Client: What are we starting from?

Consultant: The target is the CRISPR-associated protein Csx3 from Planktothrix sp., possibly just one domain of it: KMEVKVTVNGSITLLEIMKDGKAVNPQNPVSHEELAEMLNDLDISGGELVFLSGMPAWAISALALRVKNLFSAVAQYDPRIGGTGGCLVIHSTNPKYKVGQILPLA

The binder is a nanobody, numbered sequentially along its chain: QVQLVESGGGLVQAGGSLRLSCAASRSVDGILSMGWYRQAPGKQRELVADIGIFGRTRYADSVKGRFTIARDNAKNTAYLQMNSLKPEDTAVYYCNAVILEGGDEDLWGQGTQVTVSS

Backbone model:
């Protein structure tokens, strides 16, 4: 079952895409048919900043759209960005965070 | 105003160990990362290790397997355990924190000398 692991620290949230309690990988792939339930089952209240982590890309894109109105900024983890990894701000209504800004690894 | 309080440096023989500590002076929402950089005479400051708010870590290649960074969010404190120290680890170690308050502000400690004798 595809699901989202939610971790909260104050006004900051981490969302990780999981399959059967483990990070998604090629040996444990997800089906596109699970997407609607994953998004529908997500129960979060929002905050200032959310970090998104996991694969595949279409699931991360859907998750970003699902939560963009609940957080003032959305950042996506990328292990290659900046040479050593980081979290890229992909959406923001908060002047503290600019789209394209690299935040530290979460 | 948040300040970083550092401790734990000193002089140690090669092969020895030291543990550095860095504490934020008050609780703040959104200490996104904490870590250490070091600077030896005549060299540029380089990342040693850092750890994010949710526990993701990075290490310089030169310290992997010897140094371990950890974080206690309840105490707003990071710890750098430095084992199997080499003379090449001799440097001033600076605690760094990236905080959410004020946007993209970096905080820096005053630095702690670590000296590893051969």
């Amino acid at each position: 079952k595809m699901e989202v692991k939610v971790t909260v620290n104050g006004s900051i949230t981490l969302l990780e895409i999981m399959k059967d309690g483990k990070a998604v990988n090629p040996q444990n792939p997800v089906s596109h048919e699970e997407l609607a339930e994953m998004l529908n089952d997500l129960d979060i209240s929002g905050g200032e900043l959310v970090f998104l982590s996991g694969m595949p890309a279409w699931a991360i894109s859907a998750l970003a759209l699902r939560v963009k109105n609940l957080f003032s900024a959305v950042a996506q983890y990328d292990p290659r960005i900046g040479g050593t990894g980081g979290c890229l701000v992909i959406h923001s209504t908060n002047p503290k965070y600019k789209v394209g800004q690299i935040l530290p690894l979460a | 105003q948040v300040q970083l309080v550092e401790s734990g440096g000193g002089l140690v023989q090669a092969g020895g160990s030291l543990r550095l500590s860095c504490a934020a002076s008050r609780s703040v929402d959104g200490i996104l990362s904490m870590g250490w950089y070091r600077q030896a005479p005549g060299k540029q400051r380089e990342l040693v290790a850092d750890i994010g708010i949710f526990g993701r870590t990075r290490y310089a290649d030169s310290v992997k397997g010897r140094f371990t960074i950890a974080r206690d969010n309840a105490k707003n404190t990071a710890y750098l355990q430095m084992n199997s120290l080499k003379p090449e680890d001799t440097a001033v170690y600076y605690c760094n924190a990236v905080i959410l308050e004020g946007g993209d502000e970096d905080l820096w400690g005053q630095g702690t000398q670590v000296t590893v004798s051969s």

All structures and outcomes here come from prediction, and no affinity has been measured.

Client: How does the nanobody sit?

Consultant: Its CDR2 lays Phe54 across the target's Thr7 to Asn9 and Ile12 to Leu14, while Arg58 hydrogen-bonds to the target's Thr84. The binder's Leu32, Ser33 and Val98 gather around the target's Pro104, and Leu100 in CDR3 rests against Ile12, Glu48 and Tyr97.

Client: What does threonine in place of Gly30 do? That CDR1 glycine only grazes the target's Ile12.

Consultant: The variant ranks about level with the start, which remains the running best. Threonine packs on Ile12 and the binder's Asp104 gains a hydrogen bond to the target's Gln101, apparently to little benefit.

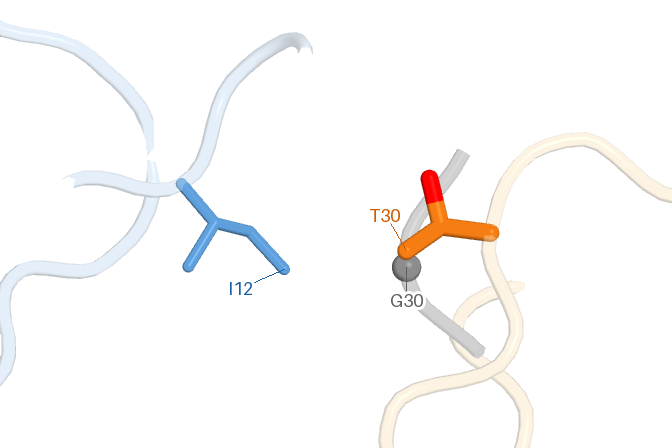
Threonine in place of Gly30 beside Ile12, with the old side chain gray, the new one orange and target residues blue. In every panel, a dashed line is a polar contact in that particular model; the description keeps to bonds found in a majority of the models.

Client: And isoleucine in place of Arg56, which lies against the target's Tyr77 and Leu105 from CDR2?

Consultant: The modelled interface improves, making this the running best. Isoleucine keeps only Leu105, a nonpolar partner that probably suits it better than a long, charged side chain. The target's Ala106 also changes partners, leaving the binder's Phe54 and Gly55 for Ser33 and Asp50, and the binder's Leu32 reaches Leu103.

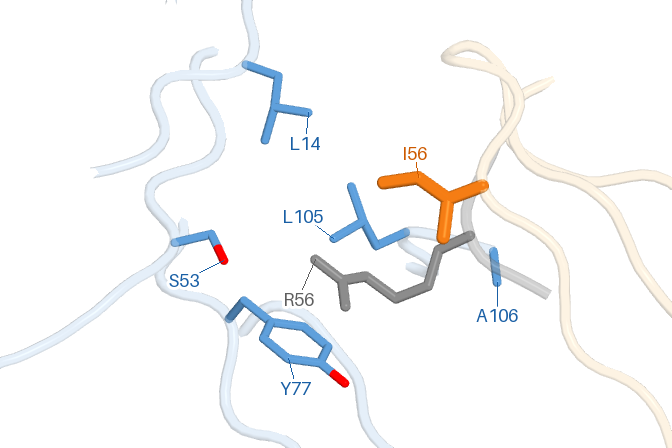
Isoleucine in place of Arg56, with the target's Tyr77, Leu105 and Ala106.

Client: What about tryptophan in place of Leu32 with histidine in place of Gly103? The leucine touches the target's Phe51, Leu103 and Pro104; the glycine brushes Lys96.

Consultant: That ranks far lower, and no reliable pose emerges. Both substitutions add bulk, so crowding is plausible, but neither can be singled out.

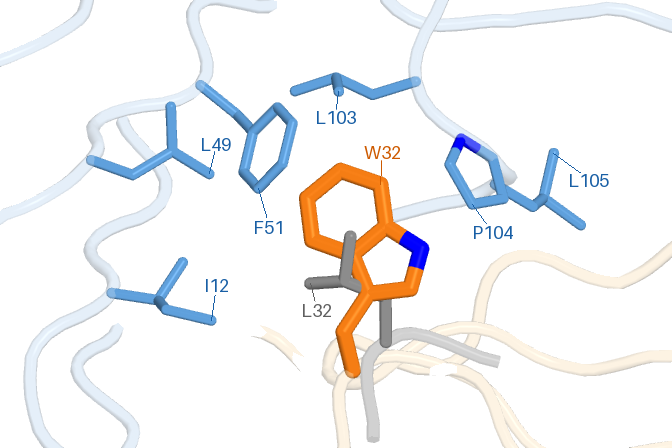
Tryptophan in place of Leu32, near the target's Phe51, Leu103 and Pro104.

Client: Take serine in place of Gly52 and isoleucine in place of Leu100. The CDR2 glycine skims the target's Leu105 and Ala106, and the leucine contacts Ile12 and Tyr97.

Consultant: The pair is expected to hurt badly. With the binder's placement uncertain, no contacts explain why these modest chemical changes cost so much.

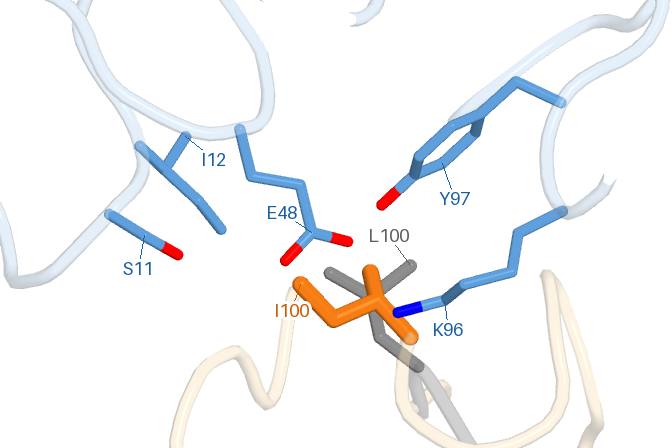
Isoleucine in place of Leu100, near the target's Ile12, Lys96 and Tyr97.

Client: Suppose we have aspartate in place of Leu100 and lysine in place of Gly103, giving up a leucine on the target's Ile12 and Tyr97 and a glycine beside Lys96?

Consultant: This is expected to enhance affinity, and both substitutions enter the running best. Asp100 packs on Lys96 and Tyr97, forming a salt bridge and a backbone hydrogen bond with Lys96. That pairing may outweigh the like charge of the target's nearby Glu48. Lys103 makes no lasting contact, though the two are not tested apart here.

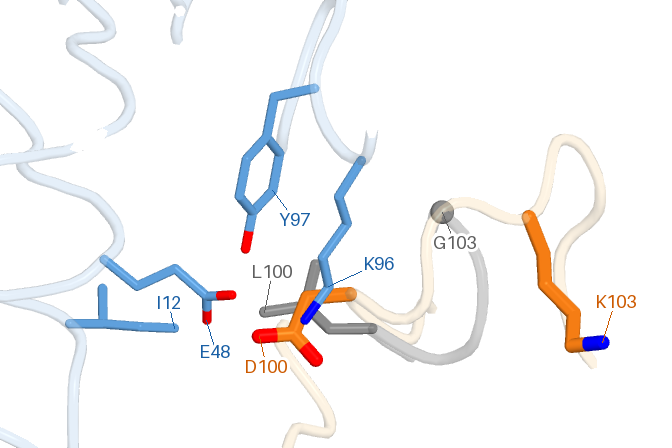
Aspartate in place of Leu100 and lysine in place of Gly103, with the target's Glu48, Lys96 and Tyr97.

Client: How about valine in place of Phe54 and phenylalanine in place of Asp100? The ring covers the target's Thr7 to Asn9, Ile12 to Leu14 and Phe51, and the aspartate pairs with Lys96.

Consultant: The modelled interface deteriorates sharply, leaving no trustworthy pose. Losing the broad ring, the salt bridge or both could be responsible.

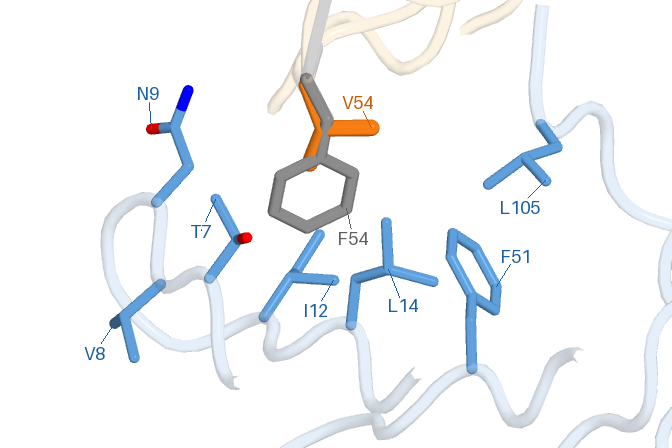
Valine in place of Phe54, laid onto the earlier design's pose near the target's Thr7, Ile12, Leu14 and Phe51.

Client: What of leucine in place of Gly52, the glycine just touching the target's Leu105 and Ala106?

Consultant: It ranks far lower, with no dependable pose. There may be no room for a side chain here, or the loop may need glycine's backbone freedom. Either would also fit the earlier serine variant.

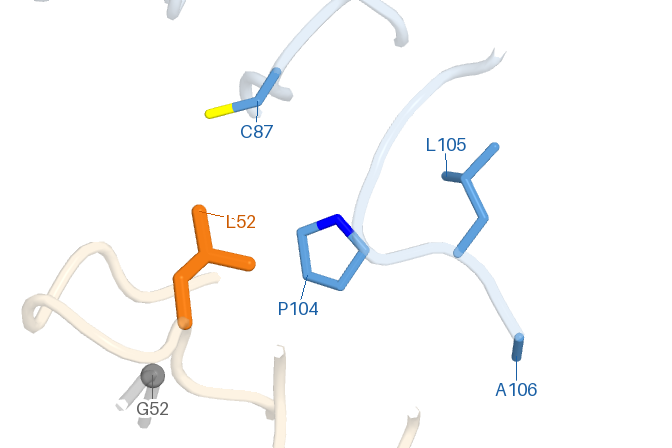
Leucine in place of Gly52, near the target's Leu105 and Ala106.

Client: Consider tyrosine in place of Thr57 with lysine in place of Glu101. The originals lightly touch the target's Ala106 and Lys96, respectively.

Consultant: Together they are expected to reduce affinity greatly, and the binder has no convincing placement. Repulsion between the new lysine and Lys96 is one guess, the tyrosine's bulk another.

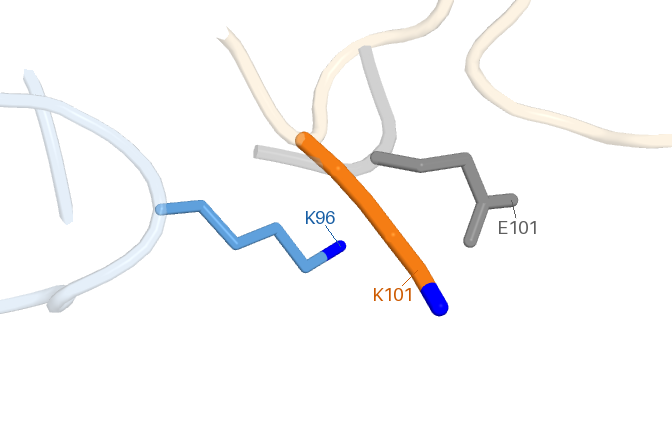
Lysine in place of Glu101, near the target's Lys96.

Client: And proline in place of Ser33? That serine packs on the target's Pro104 and hydrogen-bonds to the Ala106 backbone.

Consultant: Proline is expected to hurt severely, and no clear pose results. It cannot donate that hydrogen bond and may also distort CDR1.

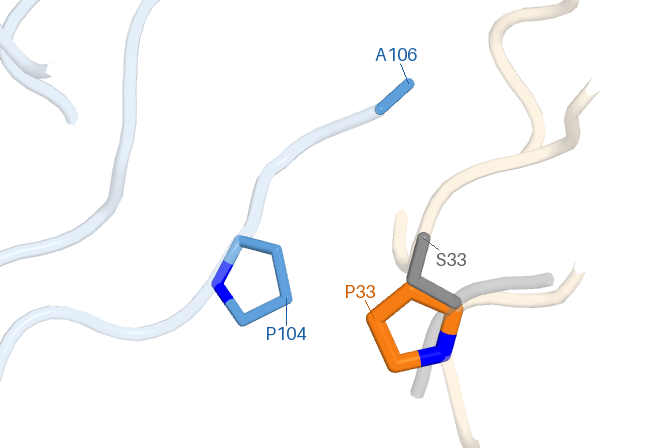
Proline in place of Ser33, with the target's Pro104 and Ala106.

Client: What happens with phenylalanine in place of Ile56, which rests on the target's Leu105?

Consultant: The modelled interface deteriorates greatly. The ring reaches Leu14 and Ala106 as well as Leu105, but the binder's Arg58 loses its hydrogen bond to the Thr84 backbone. Perhaps the rigid ring displaces CDR2, so that touching more does not mean fitting better.

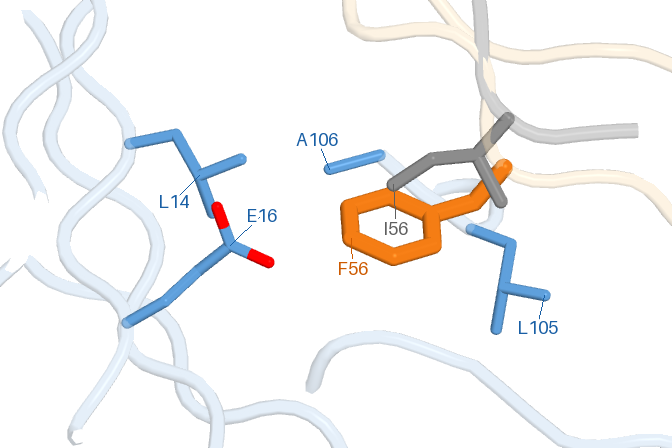
Phenylalanine in place of Ile56, with the target's Leu14, Leu105 and Ala106.

Client: Now tyrosine in place of Phe54 and glutamine in place of Gly102? The ring sits on the target's patch around Ile12 and Phe51, and the glycine grazes Lys96.

Consultant: This variant ranks much lower and lacks a credible pose. A hydroxyl may fit poorly in that patch, or CDR3 may need its glycine.

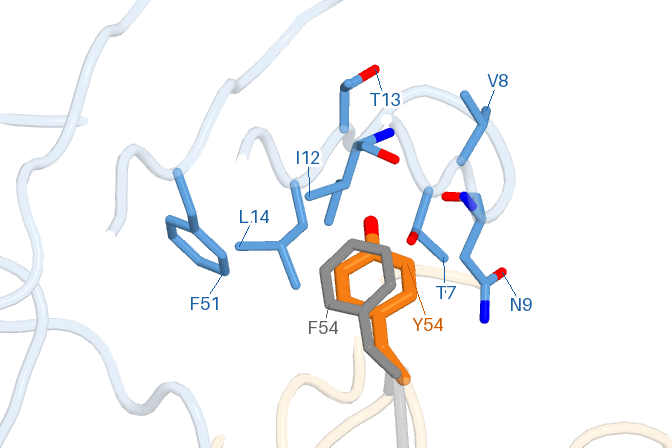
Tyrosine in place of Phe54, laid onto the earlier design's pose near the target's Thr7, Ile12, Leu14 and Phe51.

Client: What about valine in place of Leu32 with asparagine in place of Ile56? The leucine contacts the target's Leu103 and Pro104, the isoleucine Leu105.

Consultant: They are expected to reduce affinity substantially, and the pose is unresolved. One shortens a nonpolar side chain and the other makes one polar, so either could weaken packing on the target's tail.

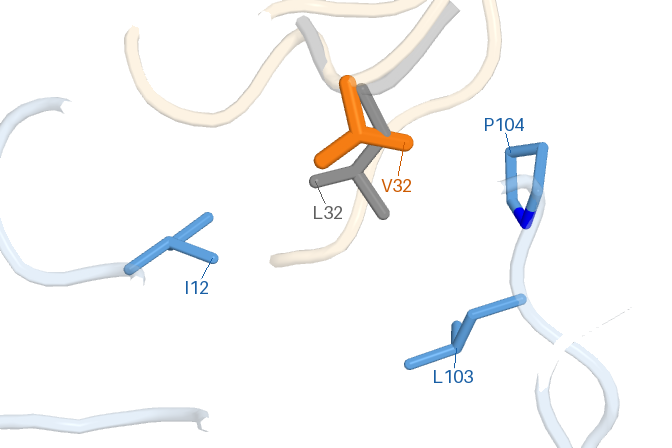
Valine in place of Leu32, laid onto the earlier design's pose near the target's Leu103 and Pro104.

Client: And valine in place of Asp104, a CDR3 residue with no stable target contact?

Consultant: That is expected to help, and it joins the running best. Valine packs on the target's Tyr97 and Leu103, nonpolar surfaces that likely suit it better than a carboxylate. The binder's Arg58 gains a hydrogen bond to the Gly85 backbone, although Leu32 leaves Leu103 and Asp100 loses its backbone hydrogen bond with Lys96.

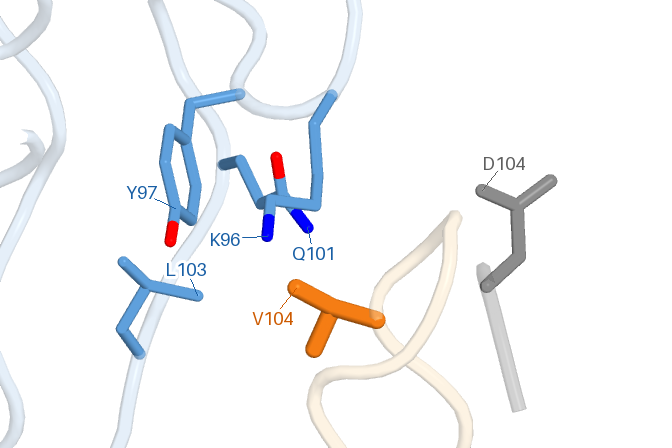
Valine in place of Asp104, with the old binder laid onto the new pose beside the target's Tyr97 and Leu103.

Client: How does leucine in place of Gly52 fare with phenylalanine in place of Ile53? The glycine borders the target's Leu105 and Ala106; the isoleucine packs on Asn9 and makes a backbone hydrogen bond with it.

Consultant: It ranks far lower, without a reliable pose. The leucine was enough for that on its own, so we learn little about the phenylalanine.

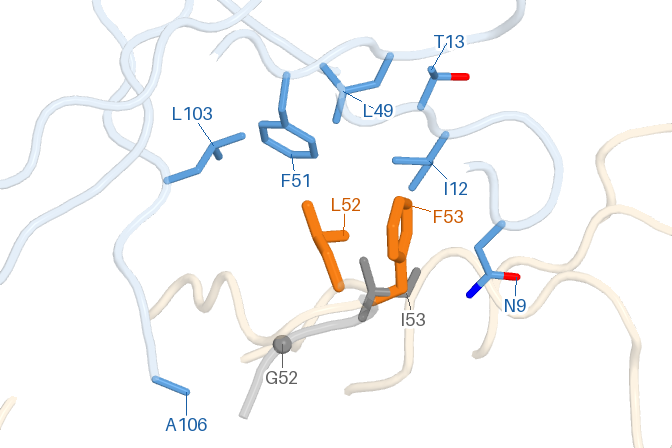
Phenylalanine in place of Ile53 and leucine in place of Gly52, near the target's Asn9, Ile12 and Ala106.

Client: What does asparagine in place of Asp106 do? That CDR3 aspartate has no regular partner on the target.

Consultant: The modelled interface is essentially unchanged, so the aspartate stays. Asparagine finds no partner either, suggesting that this charge matters little.

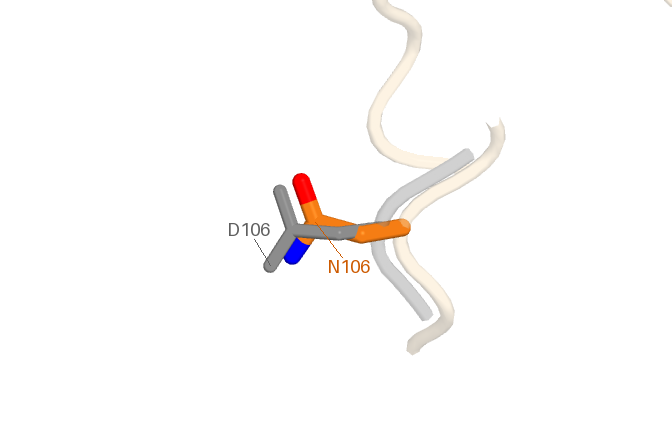
Asparagine in place of Asp106, with no target residue close enough to draw.

Client: And tryptophan in place of Phe54, the ring spanning the target's Thr7 to Asn9, Ile12 to Leu14 and Phe51?

Consultant: It is expected to hurt considerably. Tryptophan keeps Thr7, Ile12, Leu14 and Phe51 and adds Leu105, but loses Val8, Asn9 and Thr13. The larger ring seems unable to sit along the strands as phenylalanine does.

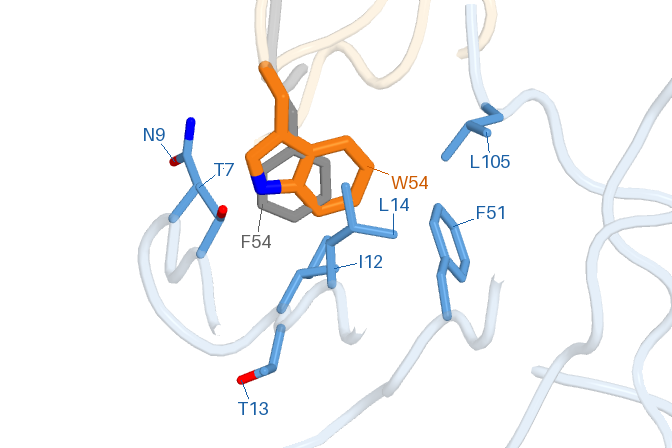
Tryptophan in place of Phe54, with the target's Thr7, Ile12, Leu14, Phe51 and Leu105.

Client: Take threonine in place of Gly30 with glycine in place of Lys103. Gly30 now has no consistent contact, and the lysine only brushes the target's Lys96.

Consultant: The variant ranks about the same, and the running best stands. Thr30 skims Ile12 and Gly103 skims Lys96. Since the threonine made little difference before, the lysine looks dispensable, which points to Asp100 as the source of their earlier joint gain.

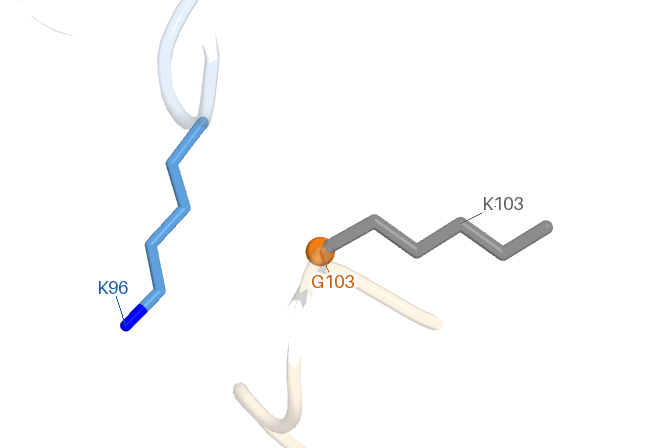
Glycine in place of Lys103, near the target's Lys96.

Client: What about tryptophan in place of Leu32 by itself? The leucine currently packs on the target's Pro104.

Consultant: The modelled interface deteriorates. Tryptophan keeps Pro104 and adds Ile12, Leu49, Tyr97 and Leu103, while the binder's Leu47 reaches Thr84 and Phe54 reaches Leu105. However, the binder's Asp100 and Val104 both lose Tyr97, so the ring probably intrudes on CDR3's foothold.

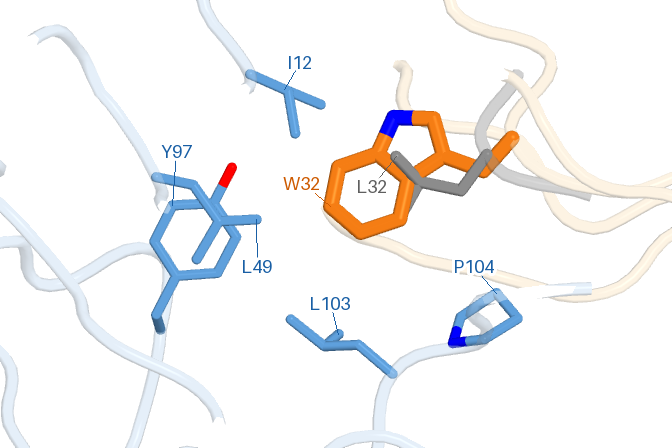
Tryptophan in place of Leu32, with the target's Ile12, Leu49, Tyr97, Leu103 and Pro104.

Client: And isoleucine in place of Ser33, the serine against the target's Pro104 that bonds to the Ala106 backbone?

Consultant: That ranks far lower, and no pose is convincing. Like proline, isoleucine lacks the hydroxyl and takes more room, suggesting that the site needs something small and polar.

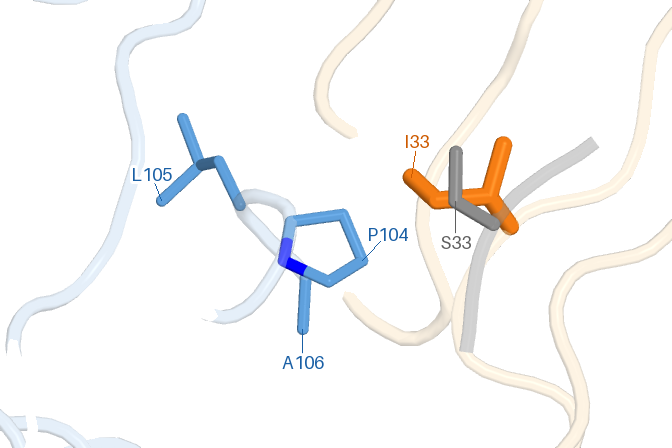
Isoleucine in place of Ser33, near the target's Pro104, Leu105 and Ala106.

Client: Which design comes out best overall?

Consultant: The one with isoleucine in place of Arg56, aspartate in place of Leu100, lysine in place of Gly103 and valine in place of Asp104. It ranks far higher than the start, and its interface is predicted with confidence: QVQLVESGGGLVQAGGSLRLSCAASRSVDGILSMGWYRQAPGKQRELVADIGIFGITRYADSVKGRFTIARDNAKNTAYLQMNSLKPEDTAVYYCNAVIDEGKVEDLWGQGTQVTVSS

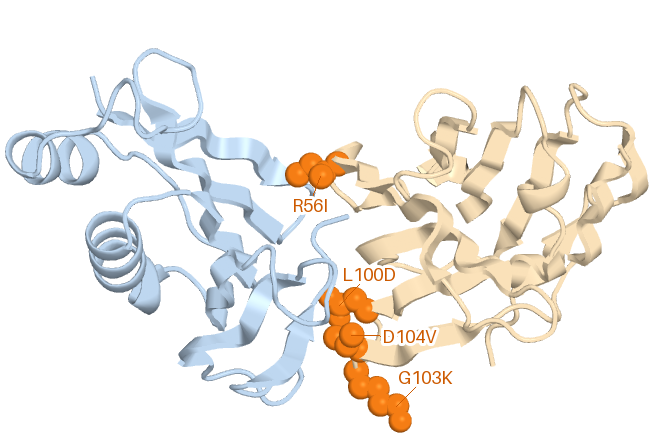
The whole final complex, with the target pale blue, the binder pale orange and side chains that differ from the start as orange spheres.

Client: So what does this target want from a binder?

Consultant: The predictions favor phenylalanine at binder position 54, across the target's strands around Ile12, Leu14 and Phe51. Along the target's tail, they favor leucine at 32 on Pro104, serine at 33 bonding to Ala106, glycine at 52 and a compact nonpolar isoleucine at 56 on Leu105. In CDR3, they favor aspartate at 100 to pair with the target's Lys96, and valine at 104 on Tyr97 and Leu103. The binder's Ile53, Arg58 and Val98 also hold Asn9, Thr84 and Pro104, respectively, though none is varied alone.

Binder positions 30, 103 and 106 appear tolerant of some change. The predictions argue against a side chain at 52, losing the small hydroxyl-bearing residue at 33, and oversized rings at 32, 54 or 56, which reach new target residues at the expense of existing contacts.